Student: What surface does this 80-residue minibinder cover on its target, an HxlR family transcriptional regulator from Abiotrophia?

The target sequence is: MSQIVYYTPDSEIKTECASEALALLLGKKWVPRIIEILSQGPQRFGQLHKELDGASPKMLKQQLALLEANGLIINHKESQANQVSSTYCLTDTGQSLVAIISAMKDWGSQHLQCDHS

The starting binder is: SSSSAENERMARLFEMFIEFLEPLIKSLEDWIREQEAKGDKEAREDVRDGKEMLRDWRESLAAAKRFKRLAEELVRKANS

Folding the sequences together gives this model.
């Protein structure tokens, strides 16, 4: 039996609007948002944490570790005066994800209807 | 801007997003399992937080798969 699922506000994703659901998918905790922030340039952990209201430091560190392990970001560590600092930046692979996220957002805004407008 | 070629392209882009997300989910699952094996109080808190995140990421993966299928179906309907 085939399951042909058309996205609507009321059927499969429990949102009011298809573009709203796509935005939740792409903006939900926090990988796409981290990638967007890093697309603007290298960031230290404190800077990332400040941009991600509500993110616990522990879980943000875990997400960054997962992104690094999967080749999406690089963590440049420096040691000075017995302190270690970390600066994060996108790899080329991570930068390609920025373009994918942007295209998905544009597609959603152009092709999915929303009853809020 | 909605055309068969654009929807084919978007199906491929959703697939690439899925390919980025699946290893991240696998890595998070492995990390949760490691914390479960430790068993101390801090590890139990980490498991709880990690499982909440895993649920969120799995929902994102499922949505991406549905959008890929929607784009593919739009291509098929244009060709029939």
């Amino acid at each position: 039996m085939s399951q042909i699922v058309y996205y609507t506000p009321d059927s499969e994703i429990k949102t009011e609007c298809a573009s709203e659901a796509l935005a939740l998918l792409l903006g939900k905790k926090w990988v796409p948002r981290i990638i967007e922030i890093l697309s603007q340039g290298p960031q230290r952990f404190g800077q990332l944490h400040k941009e991600l209201d509500g993110a616990s430091p522990k879980m943000l560190k875990q997400q960054l570790a997962l992104l690094e392990a999967n080749g999406l970001i690089i963590n440049h560590k420096e040691s000075q005066a017995n302190q270690v600092s970390s600066t994060y930046c996108l790899t080329d692979t991570g930068q390609s994800l920025v373009a994918i996220i942007s295209a998905m957002k544009d597609w959603g805004s152009q092709h999915l209807q929303c009853d809020h407008s | 801007s909605s055309s068969s070629a654009e929807n084919e392209r978007m199906a491929r882009l959703f697939e690439m997003f899925i390919e980025f997300l699946e290893p991240l989910i696998k890595s998070l699952e492995d990390w949760i399992r490691e914390q479960e094996a430790k068993g101390d109080k801090e590890a139990r808190e980490d498991v709880r937080d990690g499982k909440e995140m895993l649920r969120d990421w799995r929902e994102s993966l499922a949505a991406a798969k549905r959008f890929k299928r929607l784009a593919e179906e739009l291509v098929r309907k244009a060709n029939s």

Tutor: Its two helices cover a mostly helical surface, running from target W107 across hydrophobic M104, I100, L25 and V31 to polar Q62, Q63 and N70. Target K29 and K58 offer positive charges. Every structure and binding outcome here is a prediction from a modelled interface, not a measurement. Each candidate is compared with the reference, the best design so far.

Student: Take S1Y with M10L. Binder S1, in a loop, has no steady contact, while M10 in helix 1 rests on target A103, M104 and W107. Does binding go down?

Tutor: Yes, predicted binding goes down. Y1 grazes target H111, and L10 keeps only W107. Branched leucine may lack methionine's reach, though the two mutations aren't separated.

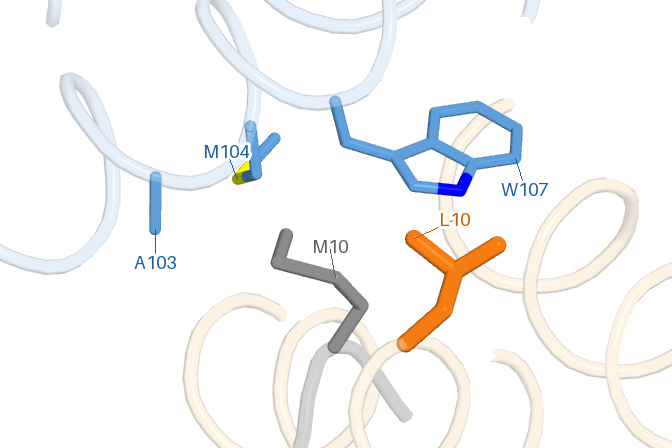
M10L beside target A103, M104 and W107, with the old side chain gray, the new one orange and target residues blue. Dashes in these pictures mark polar contacts in a single prediction; the description keeps to bonds found in a majority of the models.

Student: Judge P23G with S60D. P23 in helix 1 brushes target N70, and S60 in helix 2 brushes target L25. Does binding drop?

Tutor: No, it is predicted to climb, and this becomes the reference. G23 still brushes N70, while D60 lies against target L25 and K29, forming a salt bridge with the lysine. That charge pair may help, as may removing a proline from a helix.

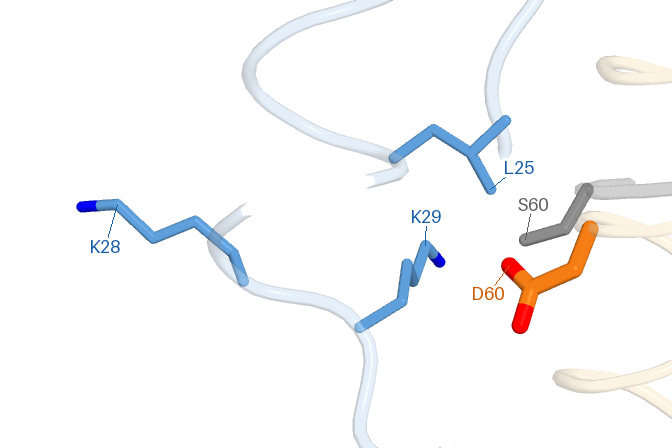
S60D with target L25, K28 and K29.

Student: Do M10E and E59D make the association less stable? M10 sits on target A103, M104 and W107, and E59 in helix 2 just reaches target K29.

Tutor: Yes, far less stable in the prediction, with no reliable pose to read contacts from. A charge on that hydrophobic patch is the likelier cause, but E59D could contribute.

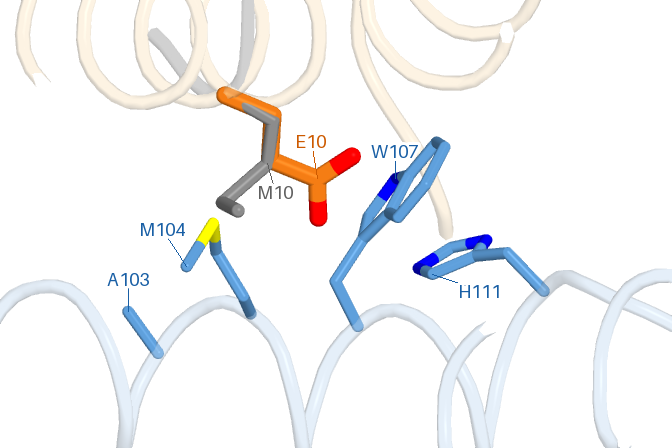
M10E overlaid on the earlier pose, with target A103, M104, W107 and H111.

Student: Should I expect a boost from D46W, D60W and F67Y in helix 2? The aspartates pair with target K58 and K29 respectively, and F67 contacts target A21, L22, L25 and L112.

Tutor: No, expect a large decline. Both tryptophans lie against the target, but both salt bridges vanish. Y67 hydrogen-bonds to the backbone of target L22, which binder F14 stops touching. The new contacts probably don't repay the lost charge pairs.

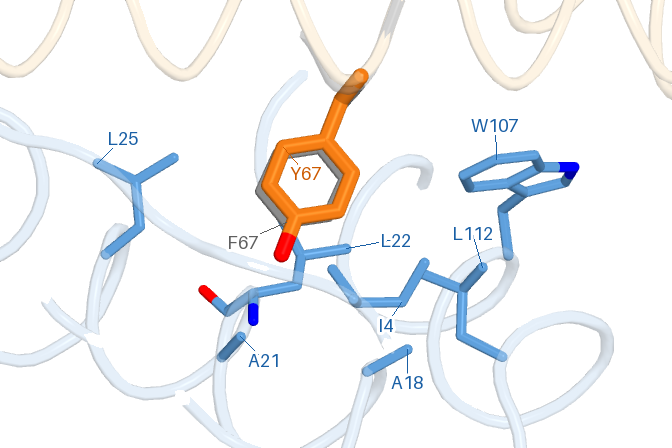
F67Y among target residues including A21, L22, L25 and L112.

Student: Is N7H favourable? N7, early in helix 1, hydrogen-bonds to target W107.

Tutor: Yes, it is predicted to be favourable, and it joins the reference. H7 keeps the hydrogen bond and also presses against target W107 and H111. Its ring seems to add packing while preserving the polar link.

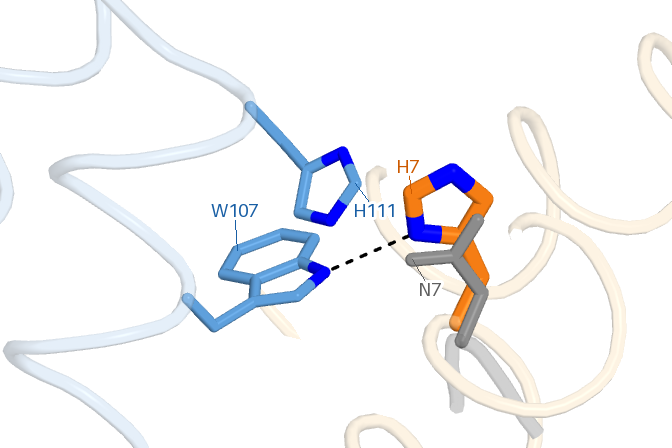
N7H with target W107 and H111.

Student: After L70I, E73S and K77E, late in helix 2, does binding go down? L70 touches target L112, and the others have no steady contact.

Tutor: No, computed binding goes up, and all three carry forward. I70 only skims target W107 and L112, while S73 and E77 have no steady partner. The contacts don't explain the gain.

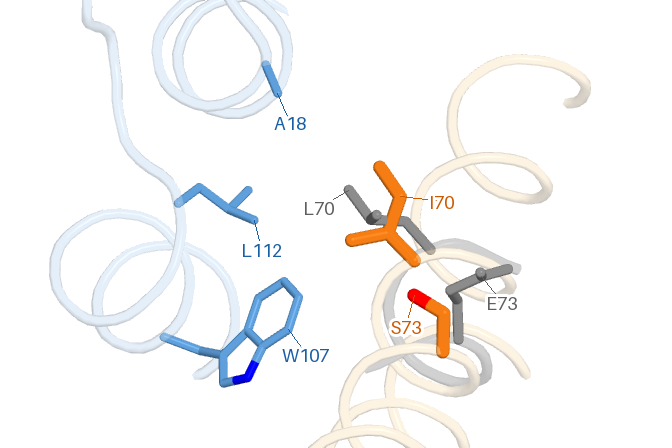
L70I and E73S with target A18, W107 and L112.

Student: Judge R9H, F14Q and F20D in helix 1. R9 grazes target A103, F14 meets target L22, M104 and W107, and F20 meets target L72, T93 and L97. Does binding drop?

Tutor: Yes, predicted binding drops steeply, and the binder can't be placed with confidence. Swapping two aromatic rings for polar groups probably strips the hydrophobic core of the interface.

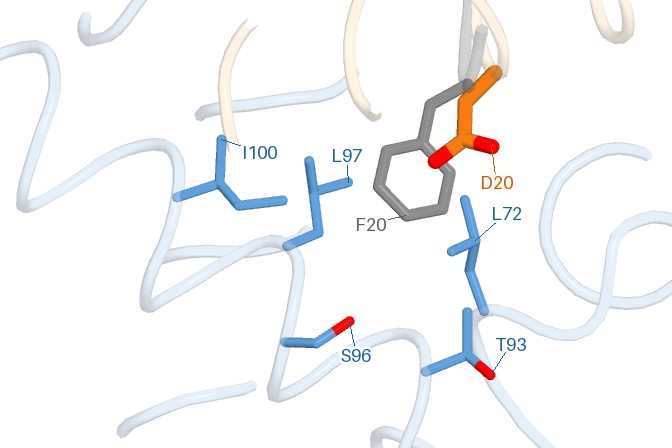
F20D overlaid on the earlier pose, with target L72, T93, S96, L97 and I100.

Student: Does A5R make the association less stable? A5 in helix 1 has no lasting target contact.

Tutor: No, modelled stability is about the same, so the reference stays. R5 finds no partner either, which is presumably why.

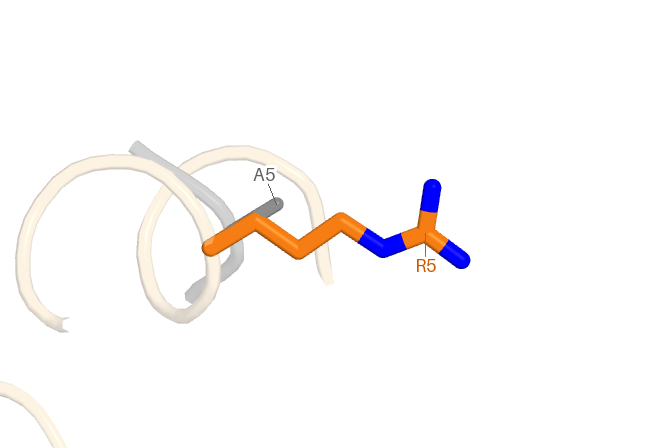
A5R, with no target residue near enough to draw.

Student: Should I expect F14K with L24V to boost binding? F14 lies on target L22, M104 and W107, and L24, also in helix 1, on target V31, L67 and N70.

Tutor: No, expect a steep decline, with no trustworthy pose. Lysine brings charge to a nonpolar patch and valine shortens a packing side chain, so either could be responsible.

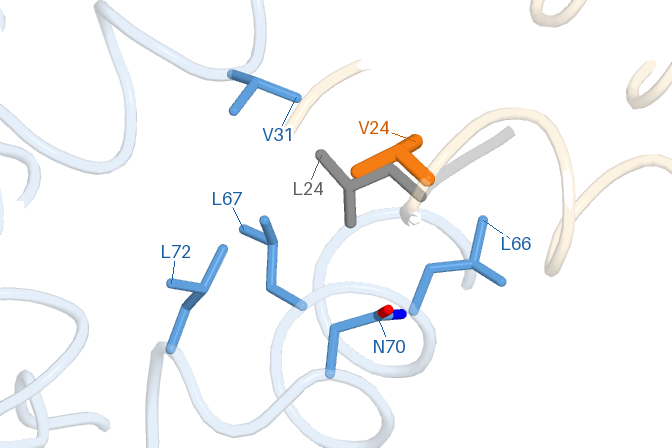
L24V overlaid on the earlier pose, with target V31, L66, L67, N70 and L72.

Student: Are M16D, W31Y and A64L favourable together? In helix 1, M16 touches target I100, and W31 rests on and hydrogen-bonds to target Q62. A64 in helix 2 grazes target L25.

Tutor: They are predicted to be neutral and aren't kept. D16 hardly reaches I100, Y31 meets Q62 without the hydrogen bond, and L64 settles on L25. Binder E45 and D49 gain salt bridges to target K58, so gains may offset losses.

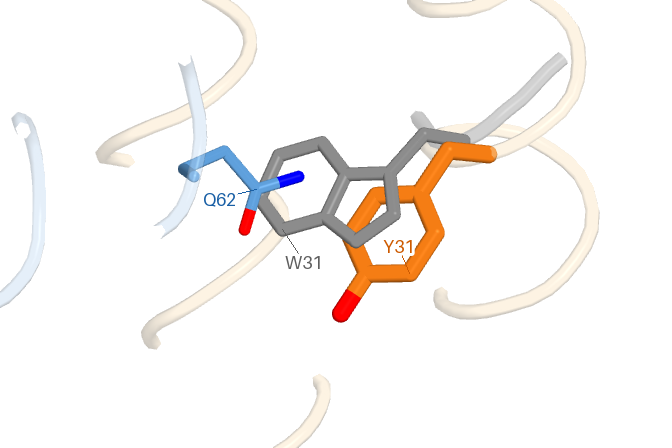
W31Y with target Q62.

Student: After E45R, does binding go down? E45 in helix 2 only brushes target K58.

Tutor: No, predicted binding stays level, and the reference stands. R45 has no steady contact, while binder D56 gains a salt bridge to target K29. Position 45 seems too peripheral to matter much.

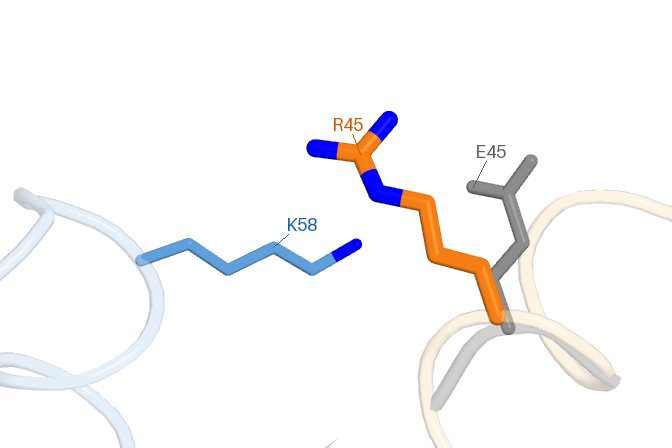
E45R with target K58.

Student: Judge S27F, where the helix 1 serine hydrogen-bonds to target N70. Does binding drop?

Tutor: Yes, computed binding drops sharply. F27 lies on target L66 and A69, but the hydrogen bond goes, and binder F17, F20 and L28 lose target I101, T93 and L66 respectively. Despite some new contacts elsewhere, the bulky ring probably unseats the helix.

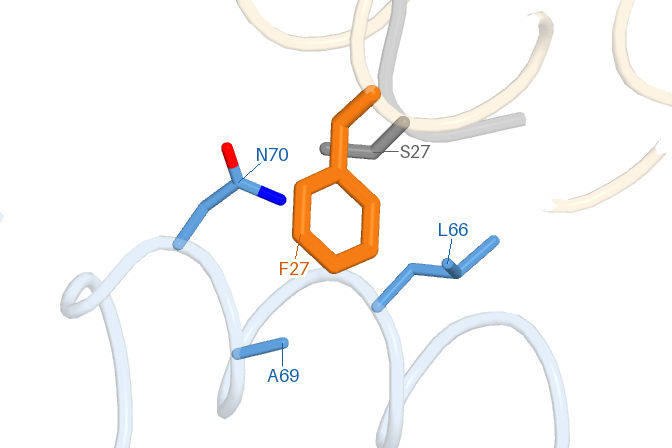
S27F with target L66, A69 and N70.

Student: Do the reversions H7N and I70L make the association less stable? H7 engages target W107 and H111, and I70 skims target W107 and L112.

Tutor: Yes, the modelled association is less stable. N7 keeps only the hydrogen bond, L70 regains its packing on target L112, and binder L74 loses W107. That fits histidine's earlier benefit, but leaves isoleucine's share unknown.

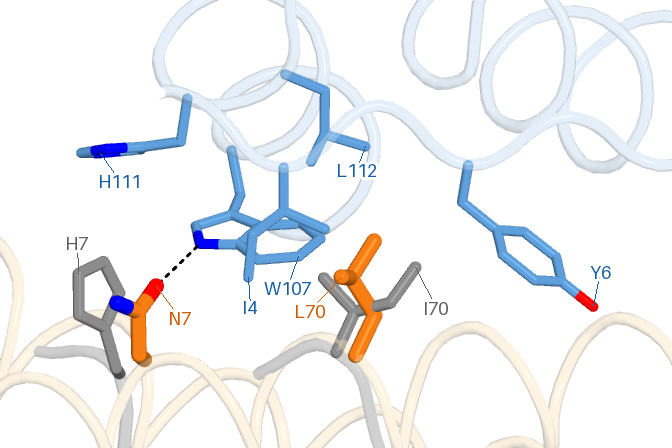
H7N and I70L with target residues including W107, H111 and L112.

Student: Should I expect a boost from G23S, L24Y and D46W? G23 brushes target N70, L24 contacts target V31, L67 and N70, and D46 pairs with target K58.

Tutor: No, expect a decline. S23 hydrogen-bonds to N70 and Y24 to target Q63, but binder W57 loses target Q63 and L66. W46 lies on target K58 and Q62, and binder E45 takes over the salt bridge. Tyrosine may crowd W57, though no mutation is isolated.

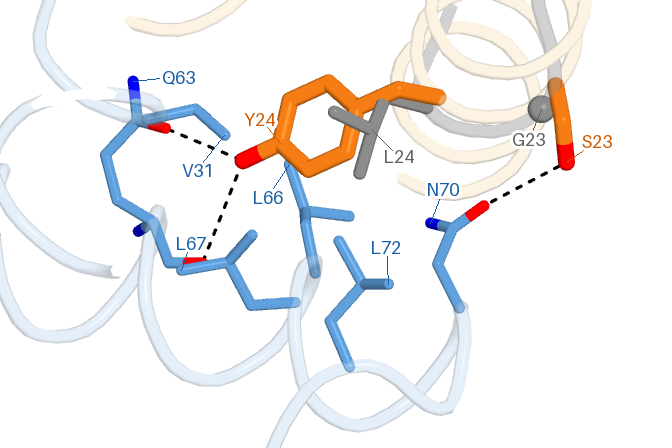
L24Y and G23S with target residues including V31, Q63, L66 and N70.

Student: Is L24H with D46E favourable, starting from those same leucine and aspartate contacts?

Tutor: No, it is predicted to be strongly unfavourable. E46 keeps the bridge to target K58. H24 trades leucine's partners for target L66 and a hydrogen bond to Q63, and binder F17 and F20 lose some packing. A polar ring in a largely hydrophobic site is the likelier problem.

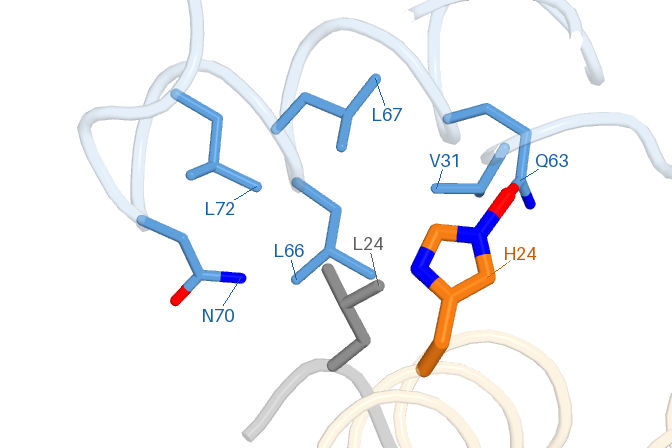
L24H with target residues including V31, Q63, L66 and L67.

Student: After F20M, does binding go down? F20 rests on target L72, T93 and L97.

Tutor: No, predicted binding stays level, and the reference keeps F20. M20 holds target L72 and L97 and exchanges T93 for V31. Hydrophobic bulk appears sufficient here, even without a ring.

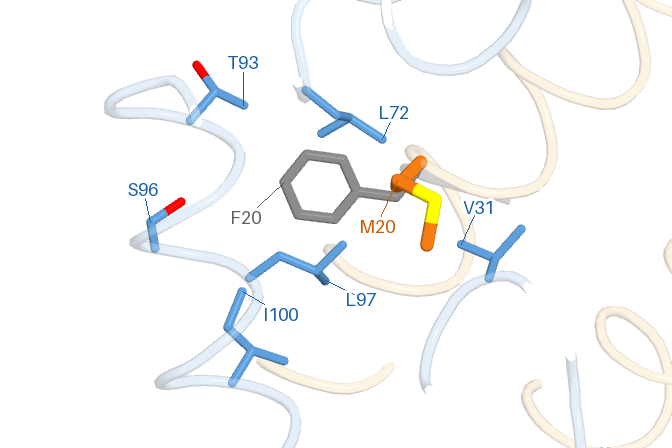
F20M with target residues including V31, L72, T93 and L97.

Student: Judge D60W alone. D60 touches target L25 and forms a salt bridge with K29. Does binding drop?

Tutor: Yes, predicted binding drops a long way. W60 spreads over target L25, K29, V31 and P32, but can't pair with the charge. The lost bridge, the added bulk or both probably outweigh the wider contact.

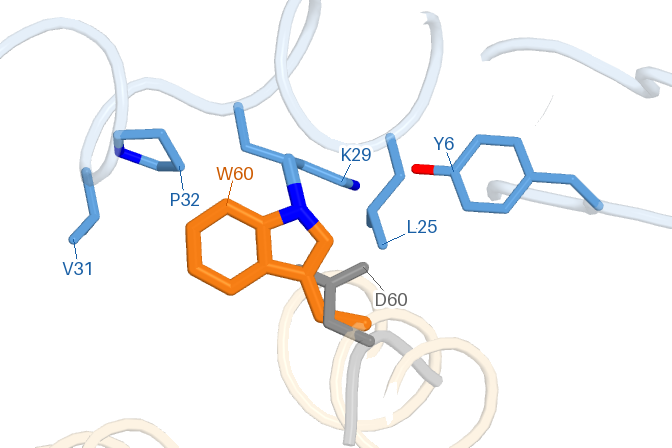
D60W with target Y6, L25, K29, V31 and P32.

Student: Which design is best overall?

Tutor: The one carrying N7H, P23G, S60D, L70I, E73S and K77E. It is predicted to bind far better than the start, with a confidently modelled interface.

Its sequence is: SSSSAEHERMARLFEMFIEFLEGLIKSLEDWIREQEAKGDKEAREDVRDGKEMLRDWREDLAAAKRFKRIAESLVREANS

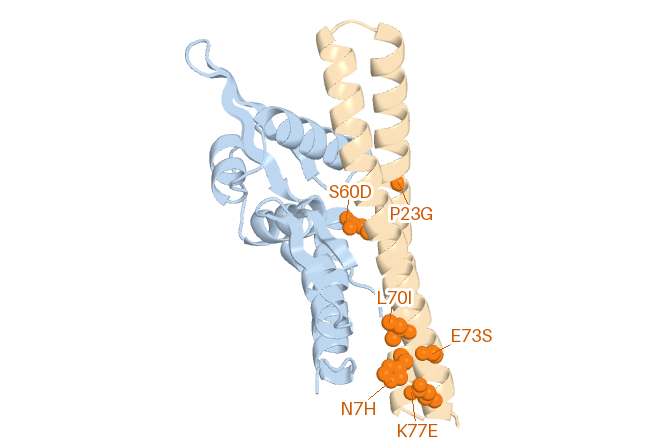
The final complex, with the target pale blue, the binder pale orange and side chains that differ from the start as orange spheres.

Student: What does this target want from a binder?

Tutor: The predictions favour a hydrophobic face built from binder M10, F14, F17, F20 and L24, backed by W57 and F67, with methionine an acceptable substitute at 20. Around it, they favour histidine at 7 against target W107 and H111, a small hydrogen-bonding residue at 27 for target N70, and aspartate at 60 for target K29. The best design also pairs D46 with target K58, though that pair's own worth is untested. Binder positions 5 and 45 tolerate arginine.

They argue against large aromatics at 27 and 60 and, from combined mutations only, against polar or charged replacements at 10, 14, 20 and 24. Touching more of the target doesn't by itself improve predicted binding, especially when it costs a well-placed hydrogen bond or salt bridge.